# A minibinder against a nuclear transport factor 2 family protein, mutation by mutation

The starting design is a 63-residue minibinder that sits against a nuclear transport factor 2 family protein from Bacillota.

Starting design: GVSEKLEAVKSYMEKYKGKPSAFIAIYLILSKILKKEEDVMTEEQREELEELMEEADRRAGER

Target: MDKKQFVVEFWREVATQNASNLLSYFSPDAVINWHNTDEQFSVGEFIVANCEYPGDWLGHVERIEEVSDDLVITVARVWEATDGFSCHAVSFFMFRDDTIVRLDEYWGDDGKAPQWRLDKKIGRPISQT

Computed backbone of the complex, before any changes:
């Protein structure tokens, strides 16, 4: 199995909230952890949590690291198509028999740097480097 | 098409047998198929979809 293609396709289904296709990516016993909110989901619970979230969302995988045959790490950006909300997730995919058995994710909202750093004029936008 | 989507759902119902929370998700999937494909469904497909929704609801309630 091409795990790069697997995770790219997975992120497309997650970001566009395509519940009907997501069940095929997981072992039935898989767990999904959202560490930023201290939540562990079964597969069914994860699909509800992800696919019932309001808005029209898109996703792009910015980075893929194939650590081993059974572990892939992605960084993905997910954003709402019309109102500019954007987030990043770092996701650790653990595989068994070509399906996900454990997914550990760390989500963070994108946004403006805190004003105290802007006032100090330290740092510069990544897109301008 | 609708027939392929319903066969996929039946496959998921077997794969996730004994996992009640998966049937909450399966019910939602079936609801979305109904909303999206209602105008192109045959009467037989509509009846099958409704039967699958009832079964998914029953299995979701087993938790």
């Amino acid at each position: 199995m091409d795990k790069k293609q697997f995770v790219v396709e997975f992120w497309r289904e997650v970001a566009t909230q395509n519940a009907s296709n997501l069940l095929s990516y997981f072992s039935p016993d898989a767990v999904i952890n959202w560490h930023n909110t201290d939540e562990q989901f079964s597969v069914g619970e994860f699909i509800v949590a992800n696919c019932e979230y309001p808005g029209d969302w898109l996703g792009h995988v910015e980075r893929i690291e194939e650590v081993s045959d059974d572990l892939v790490i992605t960084v993905a950006r997910v954003w709402e198509a019309t109102d500019g909300f954007s987030c990043h997730a770092v996701s650790f995919f653990m595989f068994r028999d070509d399906t996900i058995v454990r997914l550990d994710e760390y989500w963070g909202d994108d946004g403006k740097a805190p004003q105290w750093r802007l006032d100090k004029k330290i740092g510069r936008p990544i897109s301008q480097t | 098409g609708v027939s392929e989507k319903l066969e996929a759902v039946k496959s998921y119902m077997e794969k996730y047998k004994g996992k009640p929370s998966a049937f909450i998700a399966i019910y939602l999937i079936l609801s979305k198929i109904l909303k999206k494909e209602e105008d192109v469904m045959t009467e037989e497909q509509r009846e099958e979809l409704e039967e699958l929704m009832e079964e998914a609801d029953r299995r979701a309630g087993e938790r």

Every structure and every effect on binding here is a computational prediction, not a measurement.

On the binder's first helix, Tyr12 lies against target Leu23 and Ser24, while Lys15 and Tyr16 hydrogen-bond to the target's backbone. Lys19, in the following loop, pairs with target Asp29. On the binder's second helix, Ser21 hydrogen-bonds to target Ser42, and Ala25, Ile26, Leu28 and Ile29 rest on the target's helices.

## Y16Q

Binder Tyr16 hydrogen-bonds to the backbone of target Leu23 and Phe26 and nestles against Leu23, Pro28 and Val43. Here is the call for Y16Q: predicted binding is sharply down. The mutant has no reliable placement, probably because glutamine cannot replace the ring's broad nonpolar surface. Tyr16 stays.

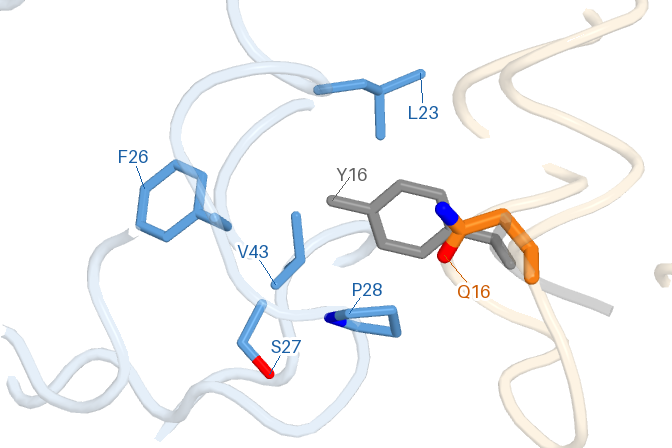
Y16Q overlaid on the earlier pose, with the old side chain gray, the new one orange, and target Leu23, Phe26, Pro28 and Val43 blue. The close-ups each come from a single predicted structure, whose polar contacts are dashed; some don't hold up in repeat predictions, and the text doesn't count them.

## A8R

Binder Ala8, on the first helix, makes no consistent contact. The computed binding call for A8R is a gain. Arginine hydrogen-bonds to target Asn21, apparently spanning a gap too wide for alanine. This becomes the best design so far.

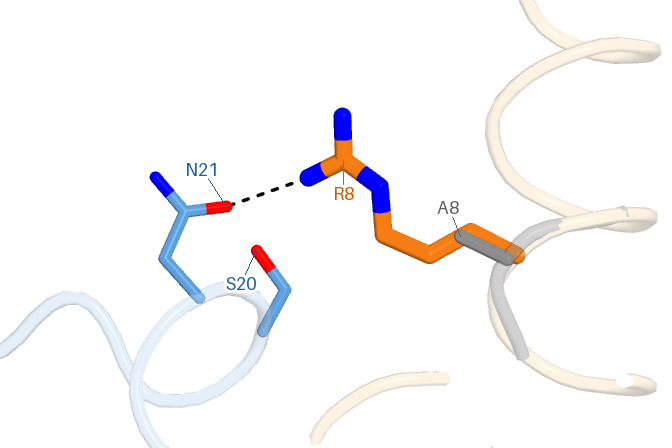
A8R beside target Ser20 and Asn21.

## A22G

Binder Ala22, on the second helix, only grazes target Gly44. A22G seems to diminish predicted affinity greatly. No dependable binding arrangement emerges, and so faint a contact hardly explains why; glycine's flexibility may loosen the helix. Alanine is kept.

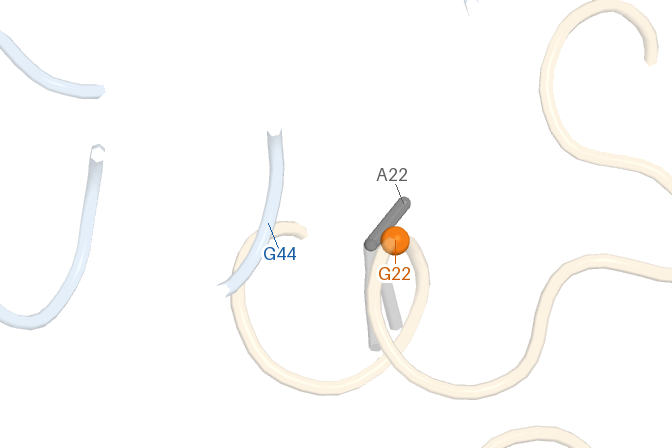
A22G beside target Gly44.

## R8A/Y12L

Binder Arg8 hydrogen-bonds to target Asn21, while binder Tyr12 bonds to the backbone of target Ser20 and leans on Ser20, Leu23 and Ser24. On this prediction, R8A/Y12L would make binding much weaker. The mutant's position is uncertain. Neither new side chain can hydrogen-bond, a plausible cause, but their effects are not separated. Both mutations are dropped.

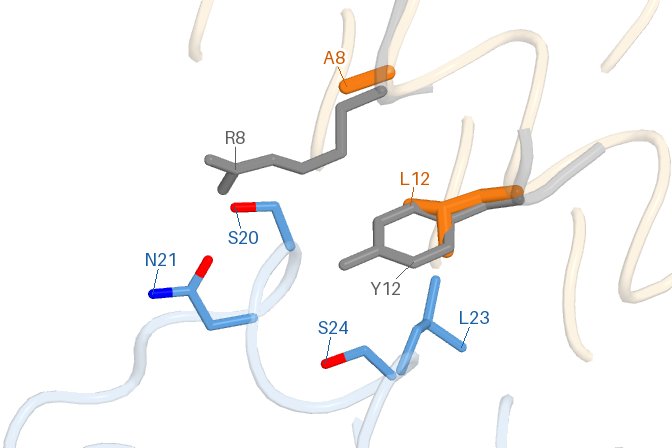
R8A/Y12L with target Ser20, Asn21, Leu23 and Ser24.

## K19R/A22M

Binder Lys19 rests on target Pro28 and forms a salt bridge with Asp29; binder Ala22 skims target Gly44. Relative to the best design so far, K19R/A22M severely reduces predicted binding. It does not dock convincingly and is set aside. Arginine preserves the charge, so methionine's bulk is a suspect, though the pair cannot establish that.

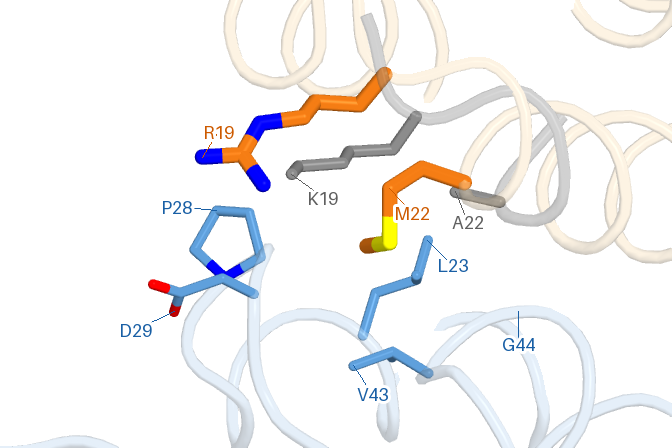
K19R/A22M with target Pro28, Asp29, Val43 and Gly44.

## Y12N

Binder Tyr12, with its bond to target Ser20 and its ring over Leu23 and Ser24, now changes alone. The call for Y12N is that predicted binding is about flat. Asparagine still touches target Leu23, and binder Ala25 picks up target Gly44, perhaps offsetting the lost contacts. The ring looks dispensable, but without a gain Tyr12 remains.

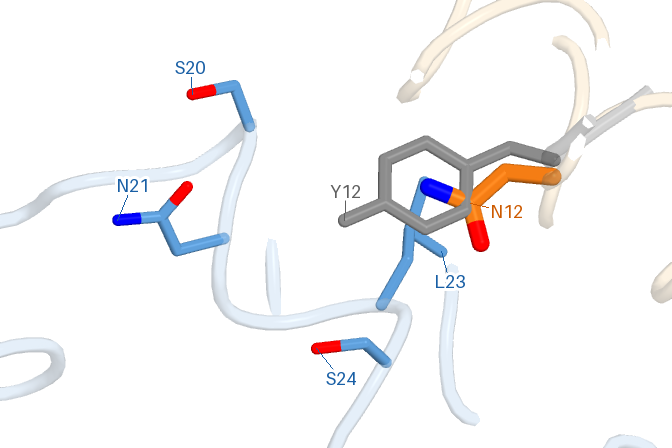
Y12N near target Ser20, Leu23 and Ser24.

## A22L

Leucine replaces binder Ala22, which just brushes target Gly44. The computed call for A22L is a large loss, with no trustworthy docking. Since both smaller and larger residues fare badly, this spot probably needs a compact side chain that favors a helix. Alanine stays.

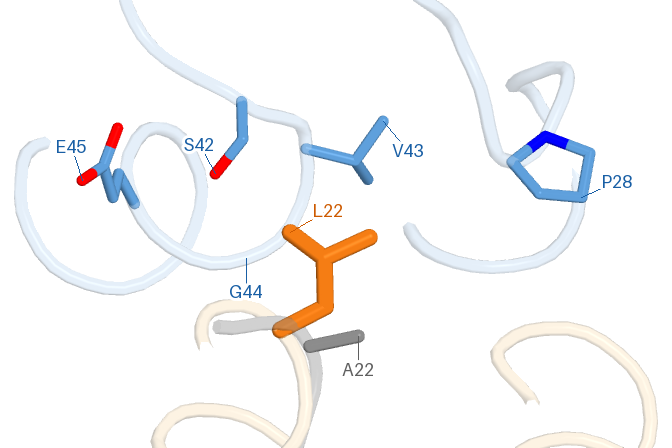
A22L overlaid on the earlier pose, near target Ser42, Val43, Gly44 and Glu45.

## L28H

Binder Leu28, on the second helix, lies against target Glu52. L28H appears to cut modelled affinity steeply, leaving the binder's placement unresolved. Glutamate has a nonpolar stem beneath its charged tip, which leucine may fit better than a rigid, polar ring does. Leucine is retained.

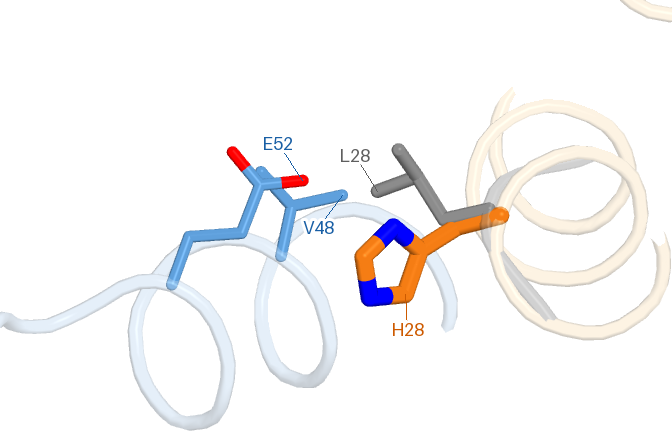
L28H beside target Val48 and Glu52.

## K19Y

Binder Lys19 meets a target loop, touching Pro28 and pairing with Asp29. On this prediction, K19Y would make binding stronger. Tyrosine gives up the salt bridge and lies against both residues. Exposed salt bridges often contribute little because water competes for the charges, so a broad ring may be worth more. K19Y joins A8R in the best design so far.

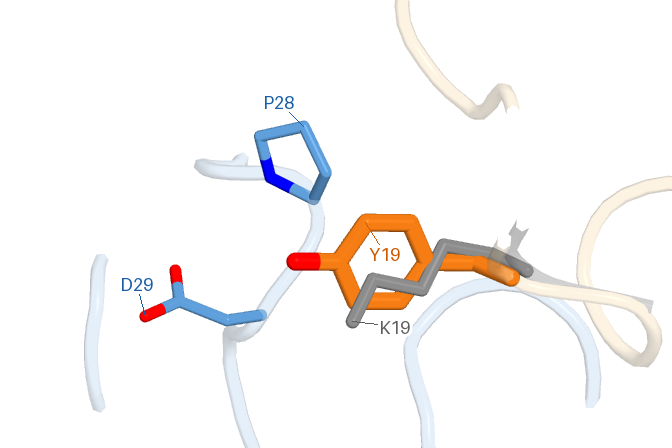
K19Y beside target Pro28 and Asp29.

## Y12V/I24M

Binder Tyr12 bonds to the backbone of target Ser20 and covers Leu23 and Ser24; binder Ile24, on the second helix, scarcely reaches target Val48. What Y12V/I24M does to predicted binding is reduce it heavily. No clear binding mode survives. Valine cannot make the hydrogen bond and suits helices poorly, but methionine may share the blame. Neither is kept.

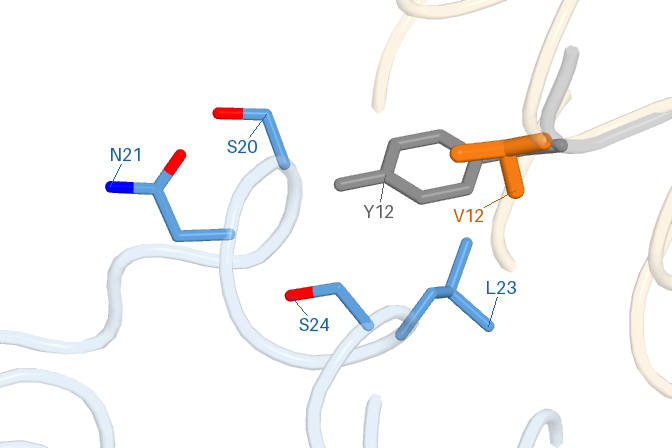
Y12V near target Ser20, Leu23 and Ser24.

## Y12H

Histidine replaces binder Tyr12, whose hydrogen bond to target Ser20 involves only the backbone. Here is the call for Y12H: predicted binding is up. Histidine bonds to both the backbone and the side chain of Ser20 and still touches Leu23. Elsewhere, binder Arg8 gains a hydrogen bond to target Ser24, and binder Lys32 a salt bridge to target Glu52. The smaller polar ring may let the helices settle more favorably. His12 is carried forward.

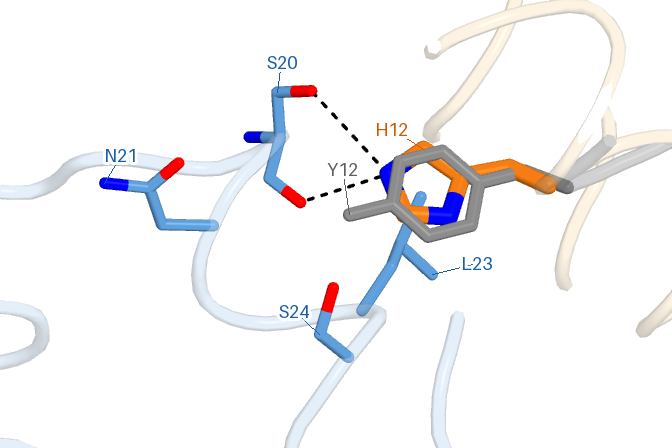
Y12H near target Ser20, Leu23 and Ser24.

## R8K/K15R

Binder Arg8 hydrogen-bonds to target Asn21 and Ser24; binder Lys15 bonds to the backbone of target Leu23 and Phe26 and touches Pro28. The computed binding call for R8K/K15R is a gain. Lys8 keeps only the Asn21 bond and Arg15 repeats lysine's contacts, so the contacts do not explain the result. Arginine might meet the backbone oxygens at better angles, but neither mutation can be credited alone. Both enter the best design so far.

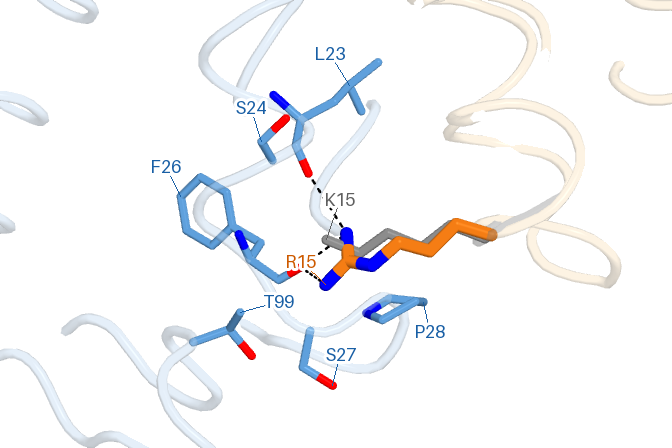
K15R with target Leu23, Phe26 and Pro28.

## K8Q

Binder Lys8 hydrogen-bonds to target Asn21. K8Q seems to leave predicted affinity essentially intact. Glutamine keeps that bond and also bonds to and rests on target Ser20. This suggests that reach and polarity matter more here than charge, and that added contacts need not help. Lys8 stays.

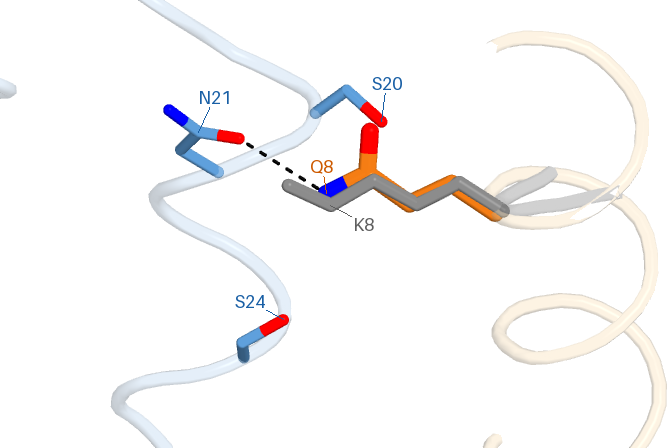
K8Q near target Ser20, Asn21 and Ser24.

## R15Q

Binder Arg15 bonds to the backbone of target Leu23 and Phe26 and lies against Pro28. On this prediction, R15Q would make binding far weaker. Glutamine merely grazes Phe26 and Pro28, and binder His12 loses its bond to the side chain of target Ser20. Reaching those backbone oxygens probably takes a long, positive donor such as lysine or arginine. Arg15 is kept.

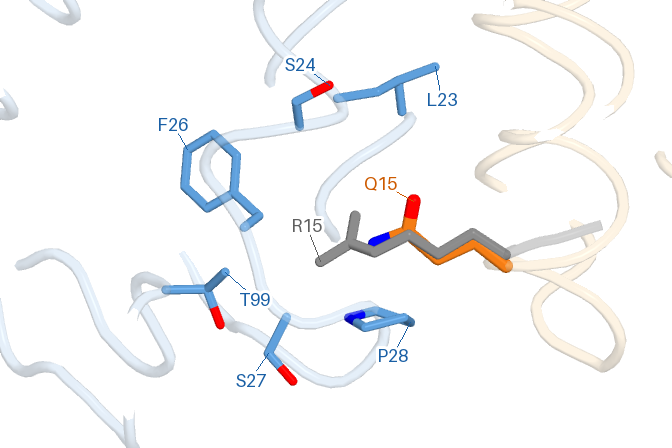
R15Q with target Leu23, Phe26 and Pro28.

## A25S/I26L

On the second helix, binder Ala25 sits against target Gly44 and Ile47, while binder Ile26 now has only glancing contact with target Leu23. Compared with the best design so far, A25S/I26L greatly reduces expected binding. The mutant cannot be placed reliably and is discarded. A hydroxyl may be unwelcome beside Ile47, or leucine's different branching may upset the packing.

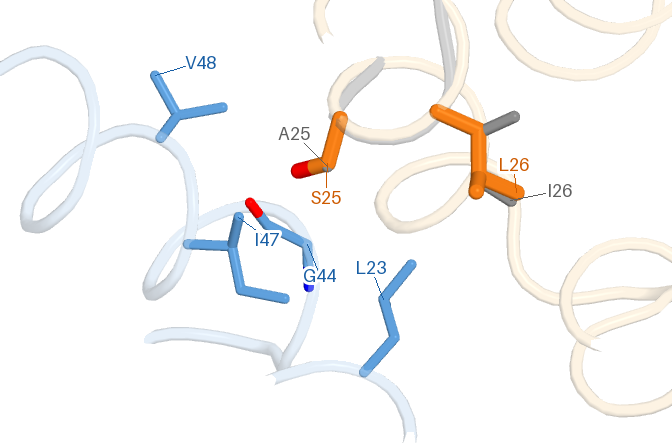
A25S/I26L overlaid on the earlier pose, with target Leu23, Gly44, Ile47 and Val48.

## S21R

Binder Ser21 hydrogen-bonds to target Ser42. The call for S21R is that predicted binding is down. Arginine trades that bond for a salt bridge with target Glu45, which may not repay the cost of pinning down a long, flexible side chain. Serine remains.

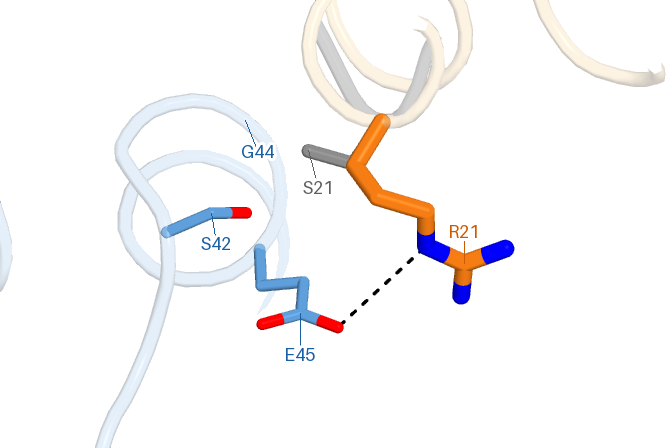
S21R near target Ser42, Gly44 and Glu45.

## The final design: A8K/Y12H/K15R/K19Y

The best design overall is the one reached with R8K/K15R. Its interface is modelled with confidence, and its predicted binding is far better than the starting design's.

Final sequence: GVSEKLEKVKSHMERYKGYPSAFIAIYLILSKILKKEEDVMTEEQREELEELMEEADRRAGER

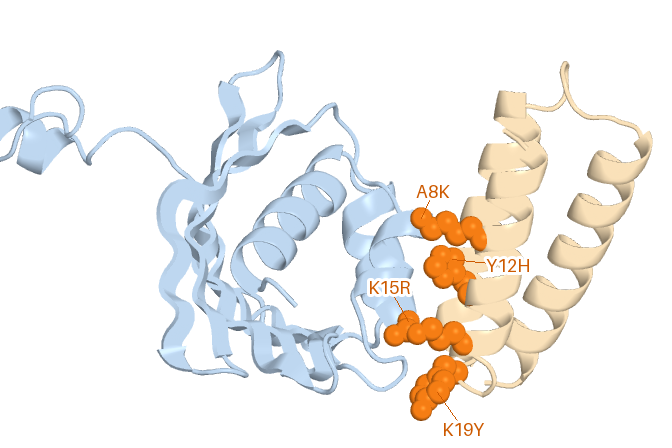
The final complex, with the target pale blue, the binder pale orange and side chains that differ from the start as orange spheres.

## What this target wants

The predictions favor a binder that hydrogen-bonds to the backbone of target Leu23 and Phe26, using a long, positive side chain at binder position 15 and tyrosine at 16. Glutamine substitutes poorly for either. They also favor histidine at binder position 12 for target Ser20, a long polar residue at 8 for target Asn21, and tyrosine at 19 over target Pro28 and Asp29.

On the binder's second helix, they favor keeping Ser21, Ala22 and probably Ala25 small where they face target Ser42, Gly44 and Ile47. Binder Leu28 and Lys32 meet target Glu52, and binder Ile29 covers target Ala19 and Ser20, though positions 29 and 32 go untested. The changes to avoid on this helix are arginine at 21, glycine or bulk at 22, histidine at 28 and the A25S/I26L pair.